A minibinder against a Hyphomicrobiales toxin

A tyrosine stood out on the helical face of the target, a toxin from Hyphomicrobiales, where its ring lay against the first strand of a 68-residue minibinder. The structures and outcomes described here were all computed from a structural model, and none was verified by measurement.

Target sequence: MRNFFLSIDAETDIQDIYIFSEEKWGEQQAQTYVYDLYEAFNTIGDNPRMGRLRRELGDGIRSLPHGSHVVFFMEWQGETAIMRVLHKSRDYEELFETYNPAPSIKSSKYGK

Starting binder sequence: MTVFVPYDGRLFRVELDEAESDEDFLRRADVTLMEDPDGGEELVDALRADPELLARVRELFREVRARR

The predicted pose of the binder on its target:
């Protein structure tokens, strides 16, 4: 059992990453990148205090770089939520200025 | 068209161009795991048993199609 879950926004981010990667590098390389990214989520779930605490983006938000992207995550009700996966070039402070993760996390909670 | 569906702690690859109904989707979707291409049956069984999950996955397909 994995120790993390994806917010709705993070699920969408993964699909967007695949679409862009498939167009640029082809199906096989895009699938490999998405797989490697998902393994990074496993690592984060096993070590939820890893990465960098980003107080300027919001309480409890942490980040960890992976390839061309940065994974944003936080603890939510005793679990690790993957909040967003954003390209390194994005302006995170502007993006997170009004971002409220609760609706995306509450709507996306997957389980058995 | 390819969509990635997280389920039961795994990531499933679901490929289908278009479906006219839930039954059409379930019959035609090509569902695989990244680490075991033959391991997609778990998600297919879950989709058959859980109409809410199927509806969410079909909505995800519509959203991804709109983004292309």
């Amino acid at each position: 059992m994995r120790n993390f879950f994806l917010s709705i926004d993070a699920e969408t981010d993964i699909q967007d990453i695949y679409i862009f990667s498939e167009e640029k590098w082809g199906e096989q390389q895009a699938q490999t990148y998405v797989y490697d990214l998902y393994e990074a989520f496993n690592t984060i779930g096993d070590n939820p205090r890893m990465g960098r605490l980003r107080r300027e983006l919001g309480d409890g938000i942490r980040s960890l770089p992976h390839g061309s992207h940065v994974v944003f995550f936080m603890e939510w009700q005793g679990e690790t939520a993957i909040m967003r996966v954003l390209h390194k070039s994005r302006d995170y402070e502007e993006l997170f200025e009004t971002y409220n993760p609760a609706p995306s996390i509450k709507s996306s909670k997957y389980g058995k | 068209m390819t969509v990635f569906v997280p389920y039961d702690g795994r990531l499933f690859r679901v490929e289908l161009d278009e479906a006219e109904s839930d039954e059409d989707f379930l019959r035609r979707a090509d569902v695989t795991l990244m680490e075991d291409p033959d391991g997609g049956e778990e998600l297919v069984d879950a989709l058959r048993a859980d109409p809410e999950l199927l509806a969410r996955v079909r909505e995800l397909f519509r959203e991804v199609r709109a983004r292309r």

That tyrosine, Tyr18, met the binder's Thr2 and Phe4. Further along the same strand, binder Pro6 rested on target Leu6 and Glu11. On the second strand, binder Leu11 touched target Tyr38, and binder Arg13 formed a salt bridge with target Glu27. At the end of the binder's third helix, Arg67 and Arg68 paired with the target's Asp16 and Glu22. Each round made one mutation in the best design so far, and only improvements were carried forward.

The first round made Arg56Trp, which lowered the predicted affinity. In the binder's third helix, the arginine had only grazed target Ser107 and Lys109. With a bulky indole replacing that flexible, charged side chain, the binder could not be placed reliably on the target. Such faint original contacts did little to explain the loss.

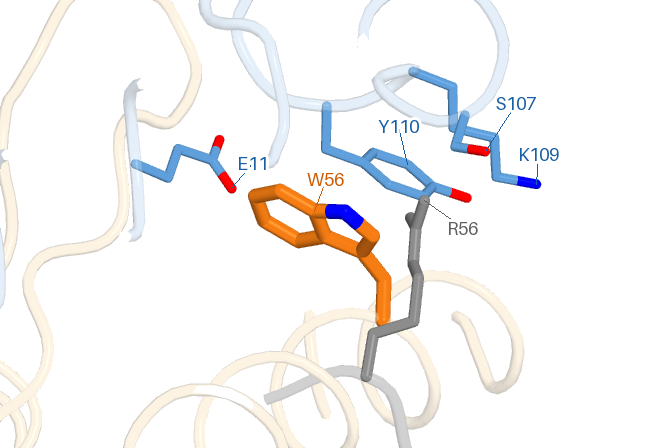
Arg56Trp, with the old side chain in gray, the new one in orange, and target Glu11, Ser107, Lys109 and Tyr110 in blue. Each close-up shows one of several predicted models, with close polar atoms joined by dashes; the description keeps to bonds found in a majority of the models.

Modeling suggested that, upon Leu33Ala, the binder lost affinity for the target. This leucine in the third strand had no lasting contact with the toxin, yet the alanine variant had no dependable binding arrangement. The larger side chain may have supported the binder's own fold.

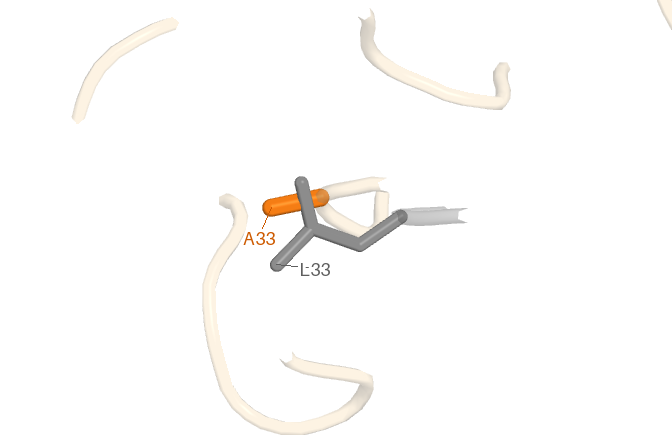
Leu33Ala in the binder, with no target residue near enough to be drawn.

Predicted affinity following Phe4Pro turned out much lower. The binder's phenylalanine had lain against target Tyr18 and Val34 while its backbone hydrogen-bonded to target Gln15. Proline has neither an aromatic ring nor a backbone amide hydrogen, and it fits poorly in most strands. Any of these could have left the complex as ill defined as it was.

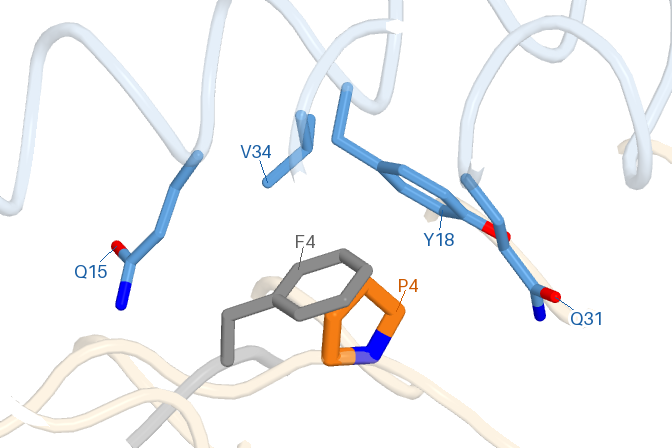
Phe4Pro in the binder, with target Gln15, Tyr18, Gln31 and Val34.

Leu11His was flagged by the model as probably binding far more loosely than the best design so far. The leucine had reached from the second strand to target Tyr38, and the histidine variant found no convincing position. A polar imidazole was presumably a poor substitute for a hydrocarbon side chain on this hydrophobic part of the toxin.

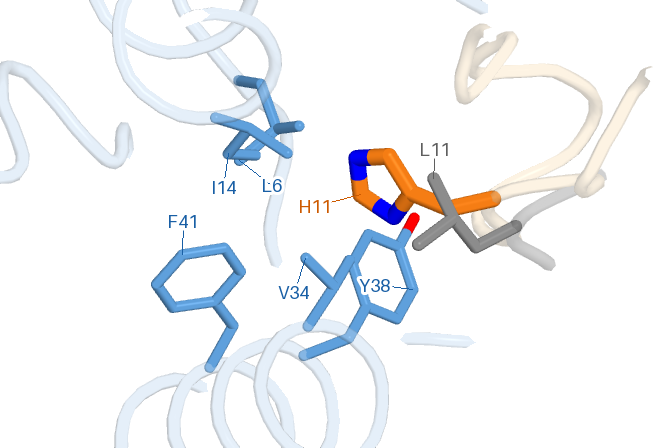
Leu11His, with the variant laid onto the earlier design's pose beside target Leu6, Ile14, Val34, Tyr38 and Phe41.

Computationally, the binder carrying Asp50Ile bound favorably compared with the best design so far. Neither residue at this loop position kept in contact with the target, and the differences appeared elsewhere. Binder Arg10 gained a backbone hydrogen bond to target Tyr38, binder Leu11 reached target Tyr35, and binder Arg56 settled against target Ile8, while binder Arg68 left target Ile19. The effect seemed indirect, perhaps a change in how the loop seated the third helix. Asp50Ile was carried forward.

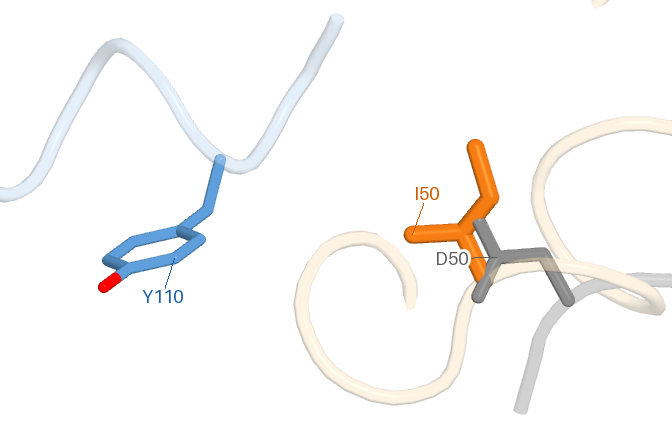
Asp50Ile in the binder, with target Tyr110.

When Leu53Phe was tried, binding dropped sharply, according to the model. Neither side chain at this third-helix position held a contact with the target, but the whole binder shifted. Its Thr2 traded packing against target Tyr18 for backbone hydrogen bonds to target Tyr18 and Glu27, its Phe4 lost the bond to target Gln15, and its Pro6 left target Leu6. The ring may have been too large for its place within the binder.

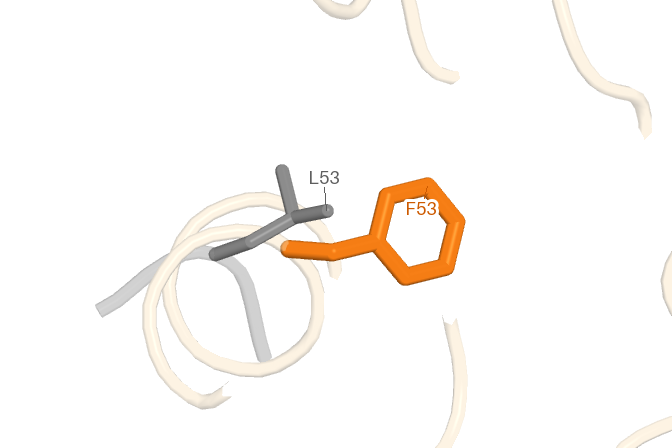
Leu53Phe, with the old binder laid onto the new pose and no target residue close enough to show.

What Thr2Ile did to the binder was to lower its predicted affinity greatly. The threonine had rested on target Tyr18, and with isoleucine the binding geometry became uncertain. Both residues branch at the beta carbon and suit a strand, so the missing hydroxyl or the added bulk was the likelier cause.

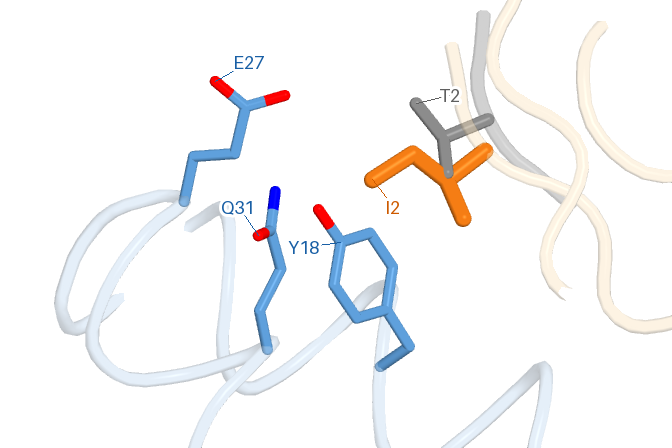
Thr2Ile in the binder, with target Tyr18, Glu27 and Gln31.

Modeling suggested that, upon Arg13Asn, the binder lost much of its affinity. The arginine had extended from the second strand to a salt bridge with target Glu27, whereas the short, neutral asparagine merely brushed target Gln31 and Tyr35. Binder Arg67 also came away from target Ile19. Lost reach may have mattered as well as lost charge.

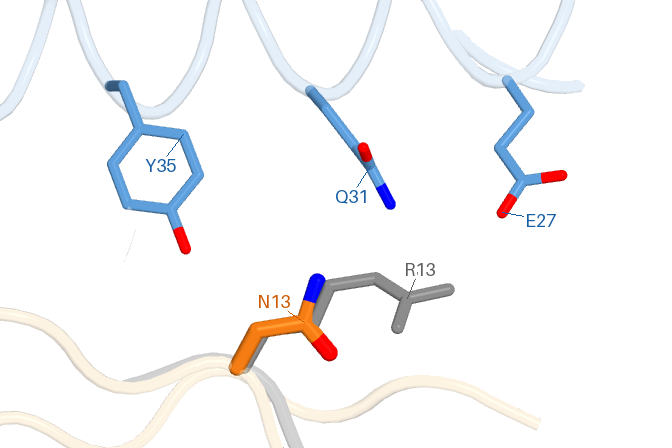
Arg13Asn in the binder, with target Glu27, Gln31 and Tyr35.

Computed affinity following Asp8Glu turned out far lower. The aspartate, in the loop between the binder's first two strands, had no regular partner on the target, and the glutamate variant could not be positioned with any certainty. The contacts offered no explanation. Aspartate often stabilizes tight turns by bonding to nearby backbone, a role that an extra methylene might have spoiled.

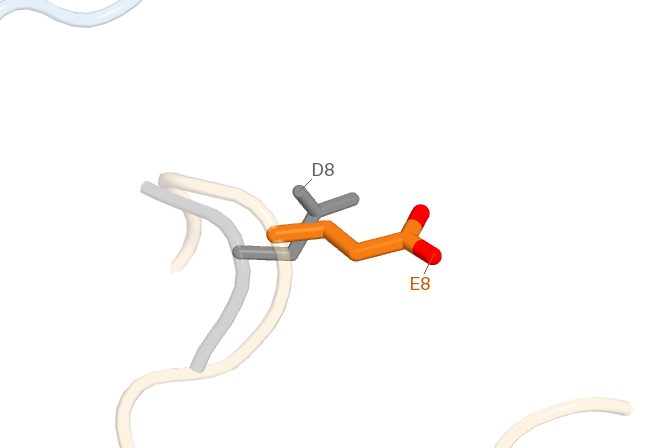
Asp8Glu in the binder, with no target residue within drawing distance.

Phe4Ile was flagged in the prediction as probably much looser than the best design so far. Isoleucine kept the backbone bond to target Gln15 and the contact with target Tyr18, but it did not reach target Val34 and Tyr35 as the ring had. The binder moved: its Thr2 left target Tyr18 and its Pro6 left target Leu6 and Glu11, although its Leu11 gained target Val34 and its Met34 gained target Gln31. Hydrophobic character alone was apparently insufficient without the span of the ring.

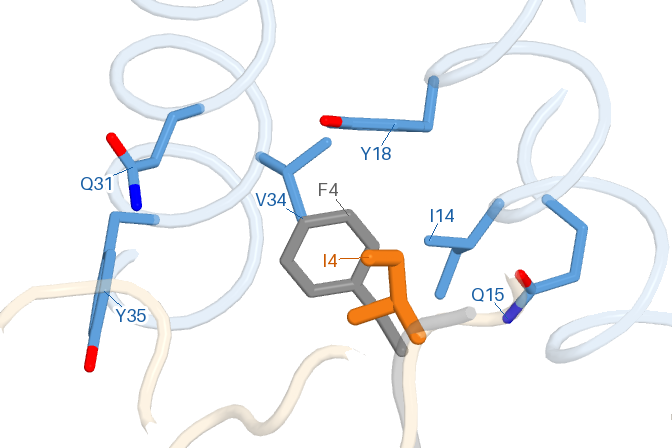
Phe4Ile in the binder, with target Ile14, Gln15, Tyr18, Gln31, Val34 and Tyr35.

Computationally, the binder carrying Met34Val bound very unfavorably compared with the best design so far. The methionine had stretched from a loop to target Tyr35, and no trustworthy complex emerged with valine. A short, branched side chain probably could not lie along that ring as a long, flexible one did.

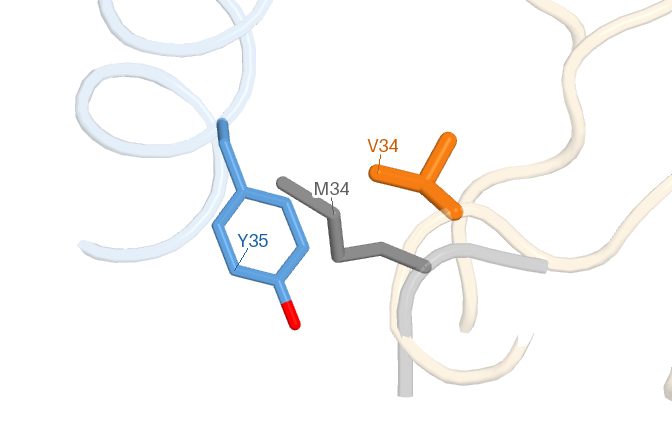
Met34Val in the binder, with target Tyr35.

Leu60His was tried next, and modeled binding fell steeply. The leucine had leaned from the third helix onto target Gln15, while the histidine left the binder's placement unresolved. Although glutamine is polar at its tip, its methylene groups offer a nonpolar surface that leucine may have suited better. Histidine is also less favorable in a helix.

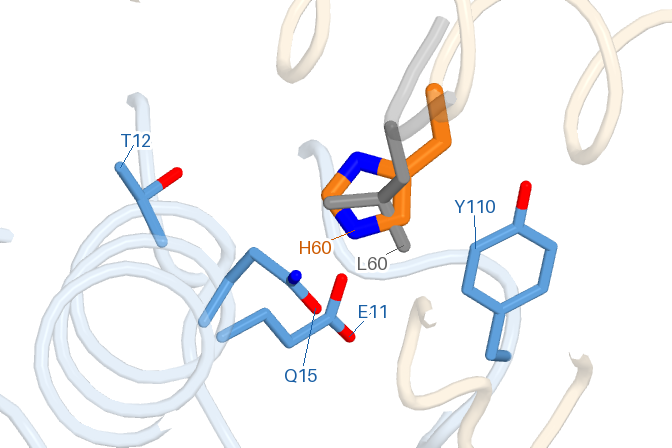
Leu60His in the binder, with target Glu11, Thr12, Gln15 and Tyr110.

The effect of Thr2Leu was a large fall in predicted affinity. Where threonine had sat against target Tyr18, leucine gave no well-defined complex. Since isoleucine had fared similarly, branching seemed less important at this position than small size or a hydroxyl group.

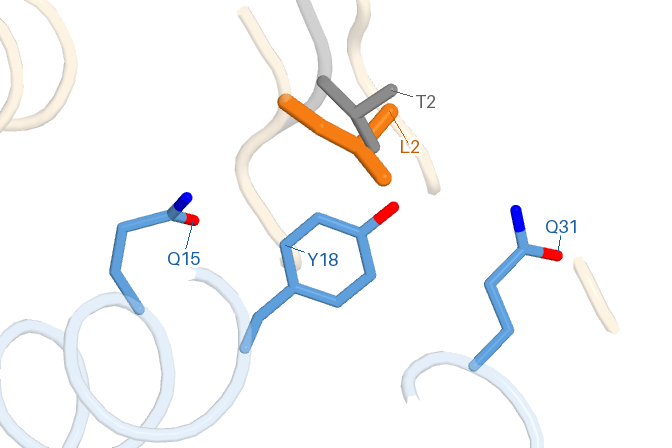
Thr2Leu in the binder, with target Gln15, Tyr18 and Gln31.

Modeling suggested that, upon Phe4Ala, the binder lost a great deal of affinity. A methyl group replaced the ring that had covered target Tyr18, Val34 and Tyr35, and the binder no longer docked convincingly. Alanine can make ordinary backbone hydrogen bonds, so the simplest reading of the proline, isoleucine and alanine variants together was that each lacked the large aromatic surface.

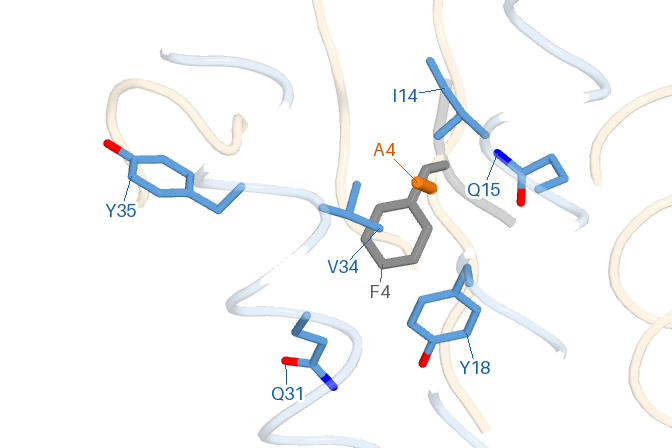
Phe4Ala in the binder, with target Ile14, Gln15, Tyr18, Gln31, Val34 and Tyr35.

Predicted affinity following Pro6Ile turned out higher. The proline had touched target Leu6, Glu11 and Tyr38. Isoleucine gave up Glu11, kept the others, and added the target's own Phe4 and Phe41. A branched hydrocarbon plausibly filled this largely aromatic patch better, and it also suits a strand. Elsewhere, binder Tyr7 met target Tyr110, binder Asp8 paired with target Lys112, and binder Leu11 reached target Val34. The gain came even though binder Phe4 left target Tyr35, binder Arg10 lost its bond to target Tyr38, and binder Arg13 lost its salt bridge with target Glu27, which was evidently dispensable here. Pro6Ile was kept alongside Asp50Ile.

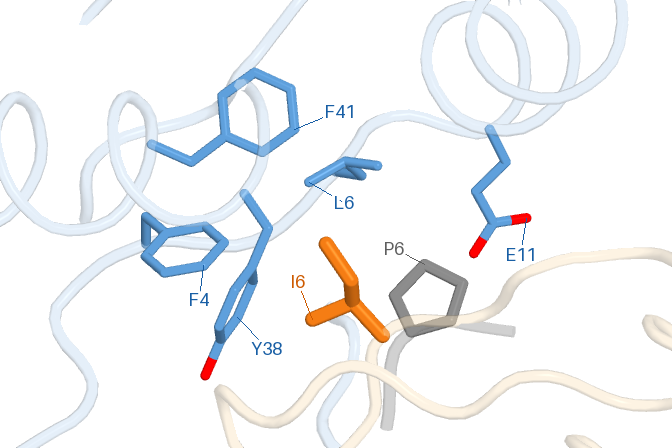
Pro6Ile in the binder, with target Phe4, Leu6, Glu11, Tyr38 and Phe41.

Val3Thr was flagged by the model as probably far looser than the best design so far. The valine, in the first strand, had only skimmed target Gln15, and threonine formed a hydrogen bond to it. However, binder Phe4 lost its backbone bond to that same glutamine. Binder Asp8 and Leu11 also parted from target Lys112 and Val34, respectively, while binder Val64 gained contact with target Gln15. The new hydroxyl may have drawn the glutamine away from a more useful partner.

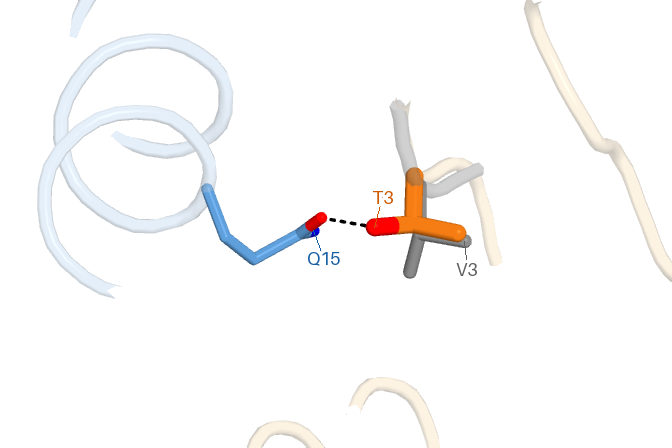
Val3Thr in the binder, with target Gln15.

Computationally, the binder carrying Phe12Tyr bound favorably compared with the best design so far. Neither ring at this second-strand position engaged the target consistently. The third helix nevertheless made new contacts, with binder Leu60, Val64 and Arg67 meeting target Glu11, Gln15 and Ile19, respectively, while binder Tyr7 and Asp8 let go of target Tyr110 and Lys112. The added hydroxyl may have adjusted how the helix lay against the sheet, though the contacts did not establish this. Phe12Tyr joined the mutations carried forward.

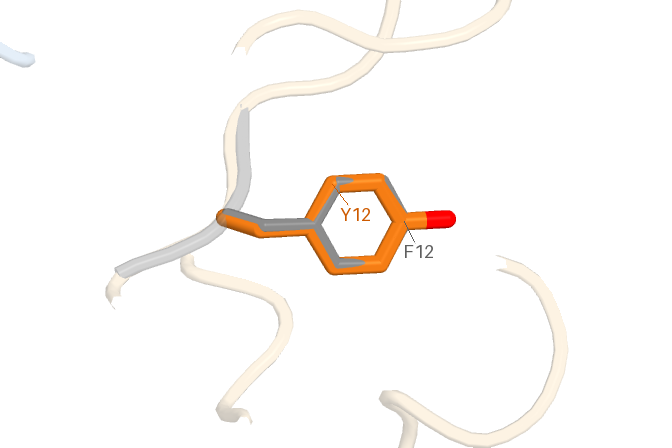
Phe12Tyr in the binder, with no target residue near enough to appear.

When Leu53Val was tried, binding dropped, according to the model. By this stage the leucine lay against target Tyr110, a contact that valine did not maintain. Binder Glu52 also left that tyrosine and binder Arg67 left target Ile19, although binder Arg13 and Arg56 gained packing against target Gln31 and Glu11. Valine is shorter and less suited to a helix, and either property could have contributed.

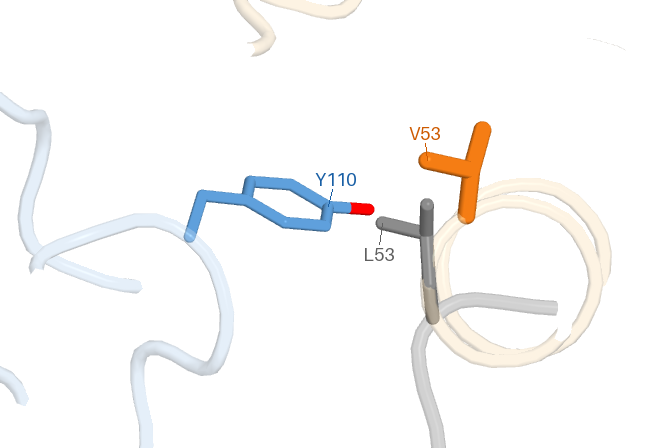
Leu53Val in the binder, with target Tyr110.

What Leu53Gly did was to lower the predicted affinity severely. The contact with target Tyr110 went with the side chain, and binder Arg56 lost a hydrogen bond to target Thr12 while gaining packing against target Glu11. Glycine probably loosened the helix as well. Because phenylalanine had also done badly, when this position was not touching the target, leucine seemed to matter partly for its fit within the binder.

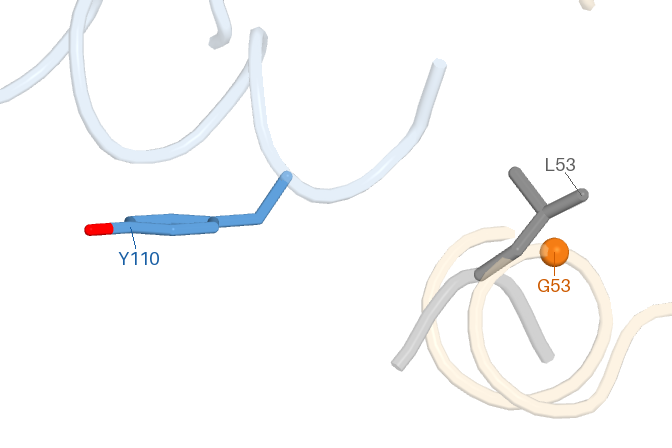
Leu53Gly in the binder, with target Tyr110.

The best design overall carried Pro6Ile, Phe12Tyr and Asp50Ile. It was predicted to bind far better than the starting design, and its interface was modeled with confidence.

Final binder sequence: MTVFVIYDGRLYRVELDEAESDEDFLRRADVTLMEDPDGGEELVDALRAIPELLARVRELFREVRARR

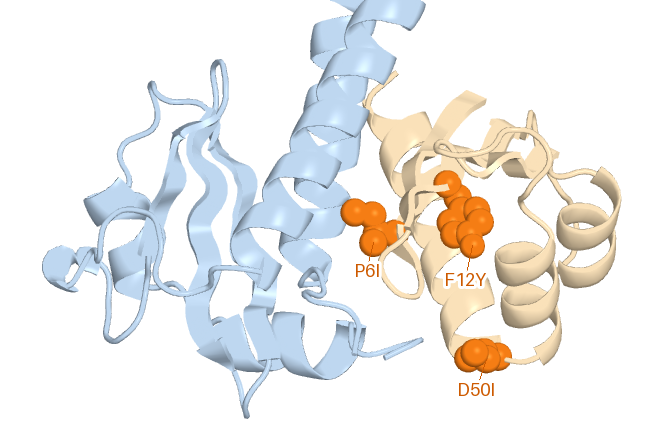
The whole final complex, with the target in pale blue, the binder in pale orange, and the side chains changed by Pro6Ile, Phe12Tyr and Asp50Ile as orange spheres.

The predictions favored a binder whose sheet presented closely fitted side chains to the toxin's aromatic face. Binder position 4 called for an aromatic ring across target Tyr18 and Val34, together with a backbone hydrogen bond to target Gln15. Position 6 did better with a branched hydrophobic residue among target Phe4, Leu6, Tyr38 and Phe41, and position 11 with leucine against target Val34, Tyr35 and Tyr38. Around these, the preferred binder residues were a small threonine at position 2 beside target Tyr18, a long arginine at 13 hydrogen-bonded to target Gln31, and a flexible methionine at 34 on target Tyr35.

The binder's third helix supplied most of the remaining interface. Leucine was favored at positions 53 and 60, which ended against target Tyr110 and Glu11, and binder Val64 covered target Gln15 and Ile19. Binder Arg56, Arg67 and Arg68 answered the target's acidic Glu11, Asp16 and Glu22, although of these arginines only Arg56 was tested. Away from direct contact, the predictions preferred tyrosine at binder position 12 and isoleucine at 50, and the original aspartate at 8 and leucine at 33. The changes to avoid in the binder, as modeled, were removing the ring at 4, placing larger aliphatic residues at 2, adding a hydroxyl at 3, putting histidine at 11 or 60 or tryptophan at 56, shortening the side chains at 13 or 34, and making residue 53 either bulkier or smaller than leucine.